Mutations in a minibinder against a YcnI-like domain-containing protein

The target is a YcnI-like domain-containing protein from Rhodoplanes.

Target sequence: MQTTAWPAWAALVAASLITSAPAAAHVTLERSEASAGAGYKAVLRVPHGCDRSATLKVRVTIPEGLIAVKPMPKPGWTLAVAKGPYQKAYDFMHGLTVKEGVREIVWTGRLADEHYDEFVFSGFVASAVAPGTTLAVPVVQECETGTAAWTEVAAPGQDPHALKKPAPLLRIVAPPEHHRHH

Starting binder sequence: SELVVALFLRIVALLVPGFEPPDDGDYSADDLTPAERAQLRALMRQAYGMSDEEFERALRRFDRR

The predicted pose of the binder on its target:
Amino acid sequence: MQTTAWPAWAALVAASLITSAPAAAHVTLERSEASAGAGYKAVLRVPHGCDRSATLKVRVTIPEGLIAVKPMPKPGWTLAVAKGPYQKAYDFMHGLTVKEGVREIVWTGRLADEHYDEFVFSGFVASAVAPGTTLAVPVVQECETGTAAWTEVAAPGQDPHALKKPAPLLRIVAPPEHHRHH
Amino acid sequence: SELVVALFLRIVALLVPGFEPPDDGDYSADDLTPAERAQLRALMRQAYGMSDEEFERALRRFDRR
Repeated sequence: MQTTAWPAWAALVAASLITSAPAAAHVTLERSEASAGAGYKAVLRVPHGCDRSATLKVRVTIPEGLIAVKPMPKPGWTLAVAKGPYQKAYDFMHGLTVKEGVREIVWTGRLADEHYDEFVFSGFVASAVAPGTTLAVPVVQECETGTAAWTEVAAPGQDPHALKKPAPLLRIVAPPEHHRHH
Repeated sequence: SELVVALFLRIVALLVPGFEPPDDGDYSADDLTPAERAQLRALMRQAYGMSDEEFERALRRFDRR
């Protein structure tokens, strides 16, 4: 009878020691993973303002490779977009080629520091984005006083968990249902 | 860093017609520390797919001496 199962269980228990991460204070994506060549609903979670002051603007940069983006209107907020060229032309929907789209979204309104809210947009991950790619989704909060810029990306060798205001990240994976070509 | 964020938004304004960054001060790439420059480079690569050459070219637009 092999007894190696207990070392595997012990390793899993040790690996599952839960550390309280400060991520609850960060602006983050509800889903940090998306499939190449598929639709993606981005939900940006905003848990606080800037050093206790209310948020007046949420500025979102749409990364290269995320196309056909449409922001969701938010009651009580003014919504603005800036459209521009992509760095590449992308295939979209049965051979349609797109060369431009939404590159920046700004919601303007007021979110009290003690309230939680979400800022949502839909998009499509271009099929040309390689699985394993991580896209940064920079977010800038402009508050009644100050700003909070979630724009940091770890340099090579830097611990990403040590970043004070990391940009929300979106990891691109292969589609869950690979096309079965005959 | 306020300078990194300000330059990030101004580079976005070069790339995206109709984007208007906040009207905050006079920002020069000459004032970036090496660490801030590396941070901005990594951000532009991971958000916009910029090569090092594209990044340096864009940043020179703010290098007025």

All structures and binding outcomes here are computed predictions, and none has been measured.

1. P17M ranks worse than the starting design, which remains the baseline. The binder's P17, in the loop after helix 1, skims target residues A82 to P85, while methionine finds no stable partner. Binder V12 and F19 also leave target E104, and V16 leaves target A82. The rigid proline probably shapes the loop so that its neighbours can reach the target.

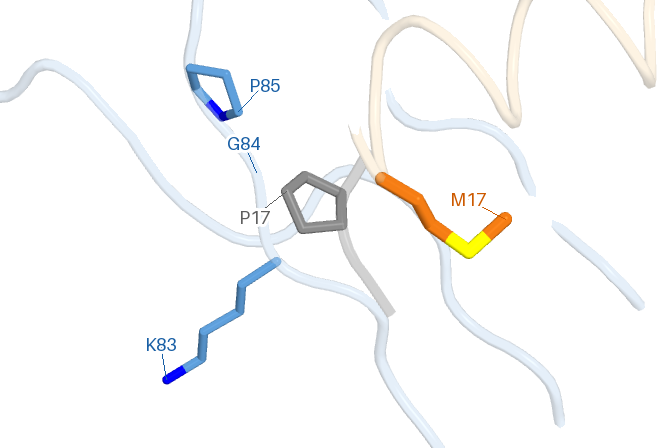
P17M near target K83, G84 and P85, with the old side chain in gray, the new one in orange and target residues in blue. Each close-up shows one of several predicted models, with close polar atoms joined by dashes; the text goes by what most predictions agree on, which may be fewer bonds.

2. F8I with A42L ranks far worse. In the baseline, F8 in helix 1 lies against target T61 and P138, and A42 in helix 2 touches target V153. The mutant cannot be placed on the target with confidence, so there are no new contacts to read. Losing the broad aromatic ring is a plausible cause, but the mutations are not separated.

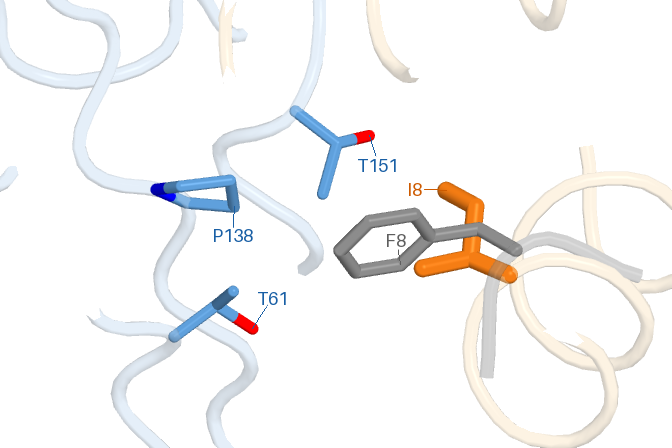
F8I with target T61, P138 and T151.

3. F8R on its own has a large negative predicted effect. Arginine hydrogen-bonds to target T61 and touches T151, but gives up the ring's contact with P138. Binder V12 also loses target E104, and Y48 loses target R103. This uncharged patch seems to suit a flat hydrophobic ring better than a flexible, charged chain.

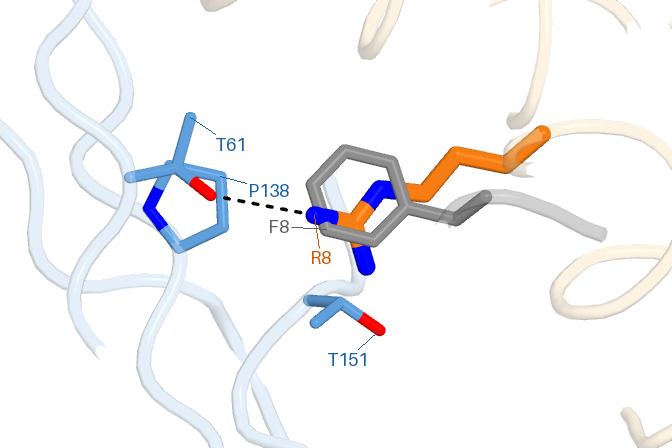
F8R with target T61, P138 and T151.

4. With L43M and A47E, the binder is predicted to bind much more weakly. Both positions are in helix 2: L43 covers target P138, T151 and V153, while A47 rests on P138 and forms a backbone hydrogen bond with target E64. No reliable binding arrangement emerges for the mutant. A glutamate beside nonpolar P138 and acidic E64 could be costly, though the methionine may also contribute.

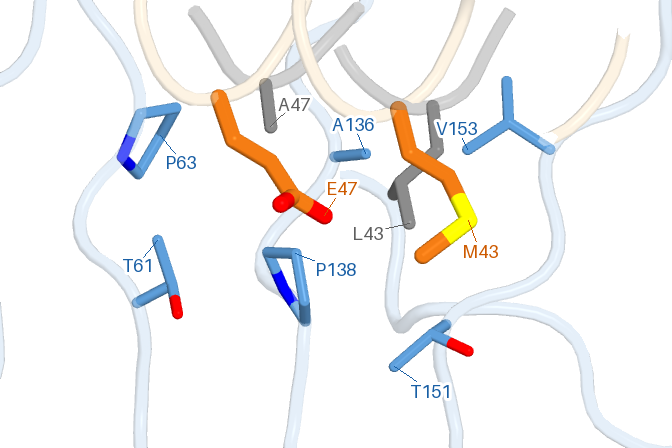
A47E and L43M with target T61, P63, A136, P138, T151 and V153.

5. E20Q leaves the ranking essentially unchanged and is not kept. Glutamate and glutamine at this loop position both only graze target R59, so the negative charge appears to add little.

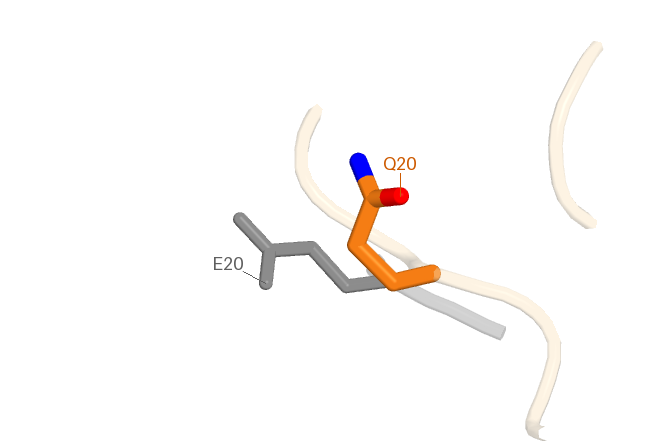
E20Q, with no target residue close enough to be drawn.

6. V5L with E54K has a roughly neutral predicted effect, and the baseline stays. In helix 1, the longer leucine keeps valine's contact with target A149 and adds V140. In helix 3, lysine hydrogen-bonds to target Q87, which glutamate hardly reached. Either these additions matter little or one mutation offsets the other.

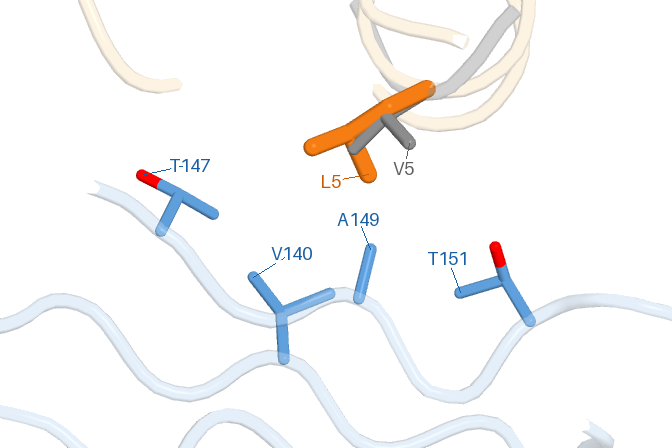
V5L with target V140, T147, A149 and T151.

7. E54Q ranks better and becomes the baseline. Glutamine turns a marginal contact with target Q87 into a hydrogen bond, and the backbone of binder G49 also bonds to Q87. A neutral amide can both donate and accept hydrogen bonds, which may make it a good partner for another glutamine. Lysine also reached Q87 in mutant 6 without a net gain, so the bond alone may not be the whole explanation.

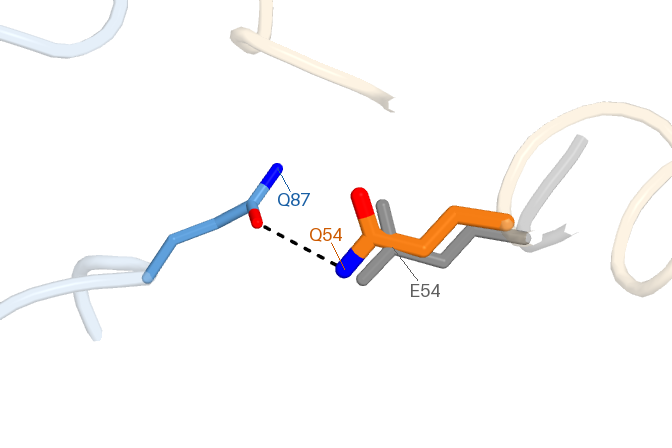
E54Q with target Q87.

8. The predicted effect of L9F with L43V is strongly negative. In helix 1, phenylalanine settles against target V140, which L9 only brushed, and binder P17 gains contact with target P85. However, the shorter valine at 43 keeps target V153 while losing P138 and T151. Binder F8, P22 and G49 also lose their respective contacts with target T61, R59 and Q87. Added bulk on one helix and reduced reach on the other may shift the whole binder, and their shares are unknown.

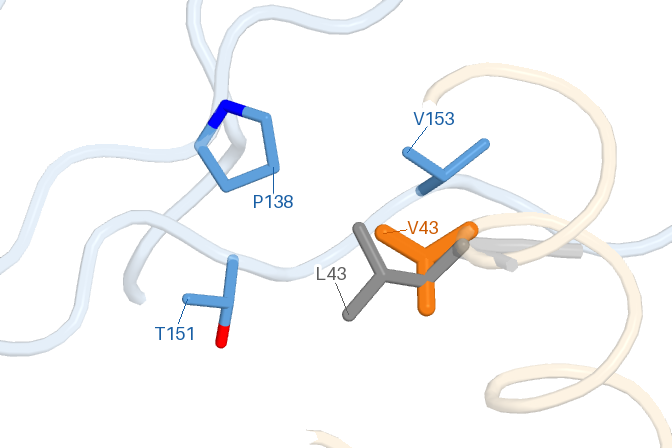
L43V with target P138, T151 and V153.

9. R45A with A47V is predicted to bind more tightly, and both mutations enter the baseline. Position 45 in helix 2 has no lasting target contact with either side chain. Valine at 47 keeps target P138 and the backbone bond to E64, and adds contact with P63. Binder Q46 trades its backbone bond with target A136 for side-chain contact there and a hydrogen bond to the backbone of T134. Meanwhile, binder A42 eases off target V153, and L43 off P138. A better hydrophobic fit between the target prolines is the likeliest explanation, although valine is not tested alone.

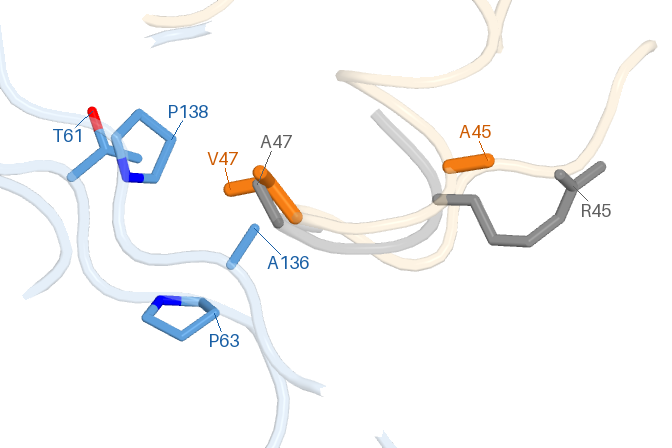
A47V and R45A with target T61, P63, A136 and P138.

10. G49P with Q54F ranks worse. In the loop after helix 2, glycine is only loosely near target E64 and Q87, whereas proline touches E64 and bonds to Q87 through its backbone. Phenylalanine at 54 loses the hydrogen bond to Q87 and finds no steady replacement. Contacts also shift along helices 1 and 2, with binder F8 leaving target T151 and Q46 leaving T134. The lost amide, the stiffer loop or both could be responsible.

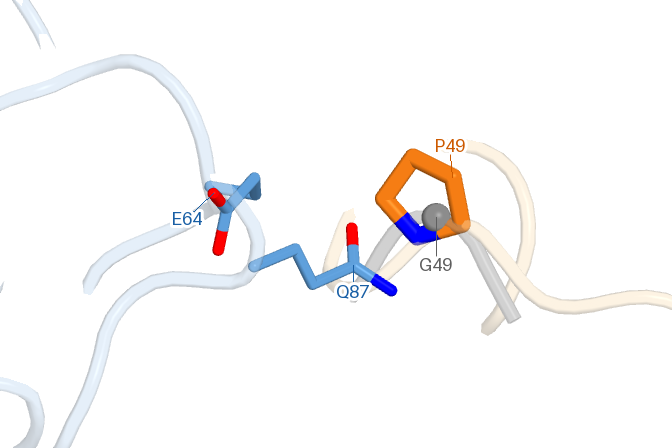
G49P with target E64 and Q87.

11. Weaker binding is predicted for P22K. This loop proline rests against target R59 and E142. Lysine keeps E142 and hydrogen-bonds to target T147, but loses R59, and binder Y48 loses a hydrogen bond to target E104. A compact, uncharged ring probably sits more easily beside arginine than another positive side chain does.

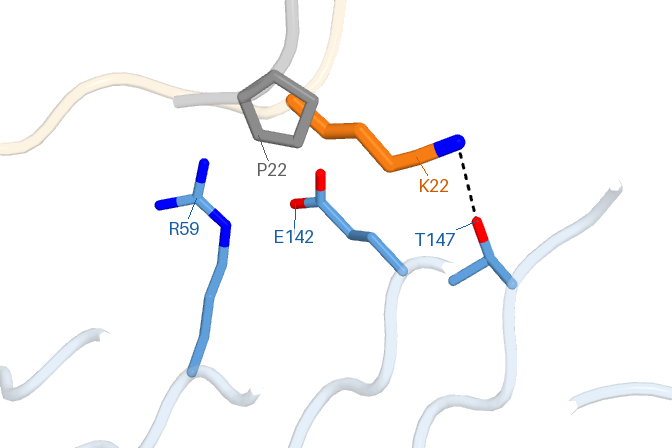
P22K with target R59, E142 and T147.

12. P21H has a negative predicted effect. Both residues make only glancing contact with target R59, so the contacts do not explain the result. Proline may help by restraining the loop.

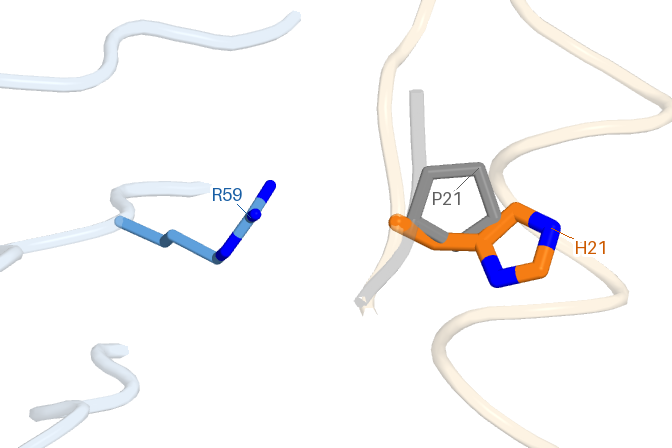
P21H with target R59.

13. V12I ranks better and is carried into the baseline. Both side chains lie against target E104 from helix 1, and no new partner accounts for the gain. Isoleucine keeps valine's branched shape and adds a carbon, which may fill the space beside the glutamate's nonpolar stem more snugly.

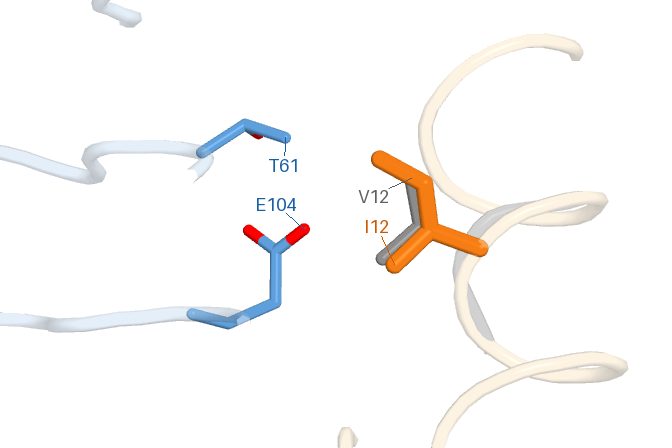
V12I with target T61 and E104.

14. P17R with A42L is predicted to bind more weakly. Arginine goes beyond proline's light contacts, touching target A82 and forming a salt bridge with E104, but it also approaches the positively charged target R59. Leucine at 42 reaches target V153 more fully than alanine and adds A155, while binder Y48 gains contact with target Q87. Against these additions, binder I12 and F19 lose E104, and E20 loses its backbone hydrogen bond to R59. The resemblance to mutant 1 suggests that removing proline disturbs the loop, though A42L may play a part.

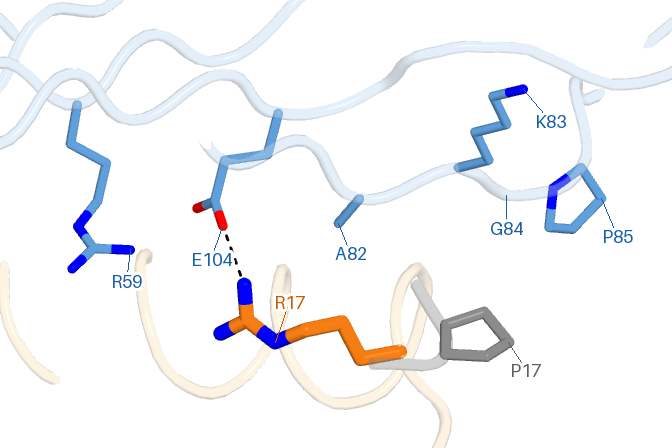
P17R with target R59, A82, K83, G84, P85 and E104.

15. F19K ranks far worse. The loop phenylalanine lies against target E104, and lysine keeps that contact and adds a salt bridge. Yet it brings positive charge close to target R59, binder E20 and P22 both lose R59, and I12 loses E104. Repulsion and the missing ring together probably outweigh the new ion pair.

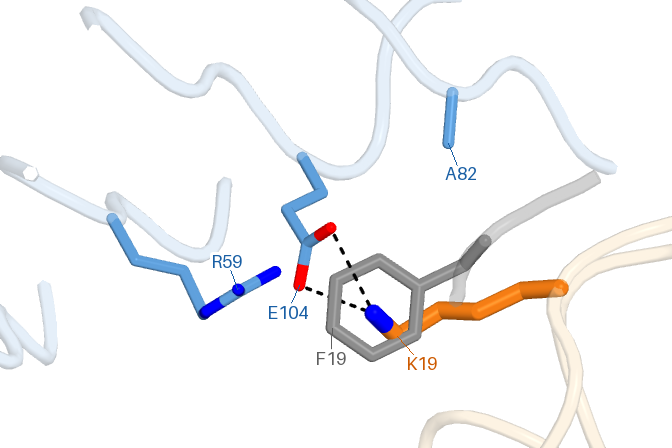
F19K with target R59, A82 and E104.

16. For P17K with Q46V, the predicted effect is negative. Lysine behaves like the arginine in mutant 14, touching target A82 and pairing with E104 close to R59, with the same losses at binder I12, F19 and E20. In helix 2, valine keeps target A136 but loses glutamine's contact with V153 and its hydrogen bond to the T134 backbone. Either mutation could account for the decline.

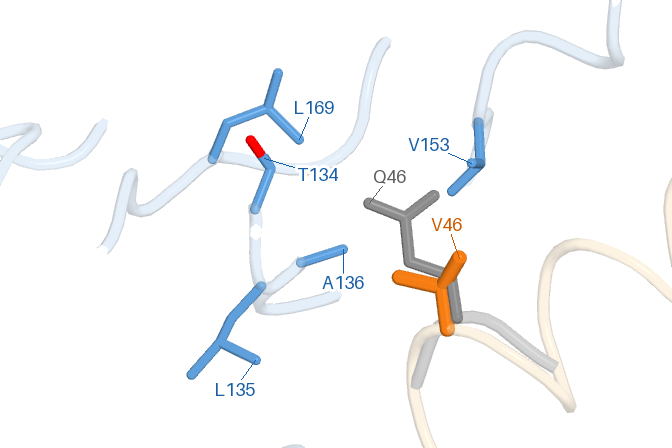
Q46V with target T134, L135, A136, V153 and L169.

17. E20I with Y48I ranks about level with the baseline and is not adopted. Position 20 still bonds to target R59 through its backbone, which needs no particular side chain. At the end of helix 2, isoleucine gives up tyrosine's contact with target R103 and its backbone bond to Q87, and leans against Q87 instead. Both positions seem tolerant, unless opposing effects cancel.

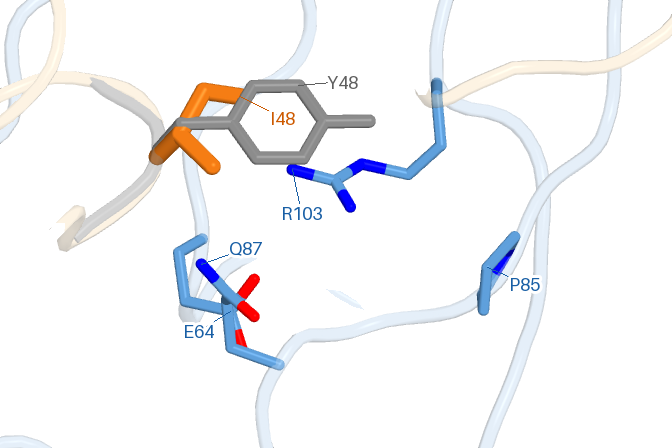
Y48I with target E64, P85, Q87 and R103.

The best design is mutant 13, which carries V12I, R45A, A47V and E54Q. It ranks far better than the start, and its interface is predicted with confidence.

Final binder sequence: SELVVALFLRIIALLVPGFEPPDDGDYSADDLTPAERAQLRALMAQVYGMSDEQFERALRRFDRR

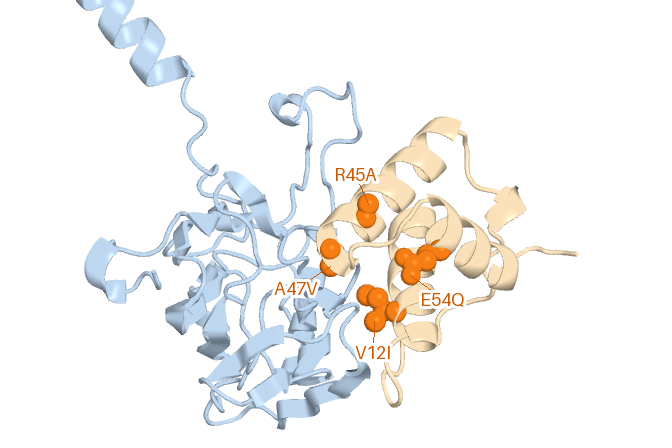
The final complex, with the target in pale blue, the binder in pale orange and the side chains that differ from the start as orange spheres.

The predictions favor hydrophobic side chains over the target patch formed by T61, P63, P138, T151 and V153: an aromatic ring at binder position 8 and, on evidence from paired mutations, leucine at 43 and valine at 47. Around this patch they favor glutamines, at 46 for the target T134 backbone and at 54 for target Q87. Near target E104 and R59 they favor nonpolar contact from binder I12, F19 and P22, with V16 against target A82 and R103, and with the prolines at 17 and 21 retained, probably for loop shape. Positions 5, 20 and 48 appear more permissive.

The predictions disfavor charge in the hydrophobic patch, as with arginine at 8 and possibly glutamate at 47. They also disfavor positive side chains in the loop beside target R59: every mutant that places one at 17, 19 or 22 ranks worse, even when it forms a salt bridge with E104.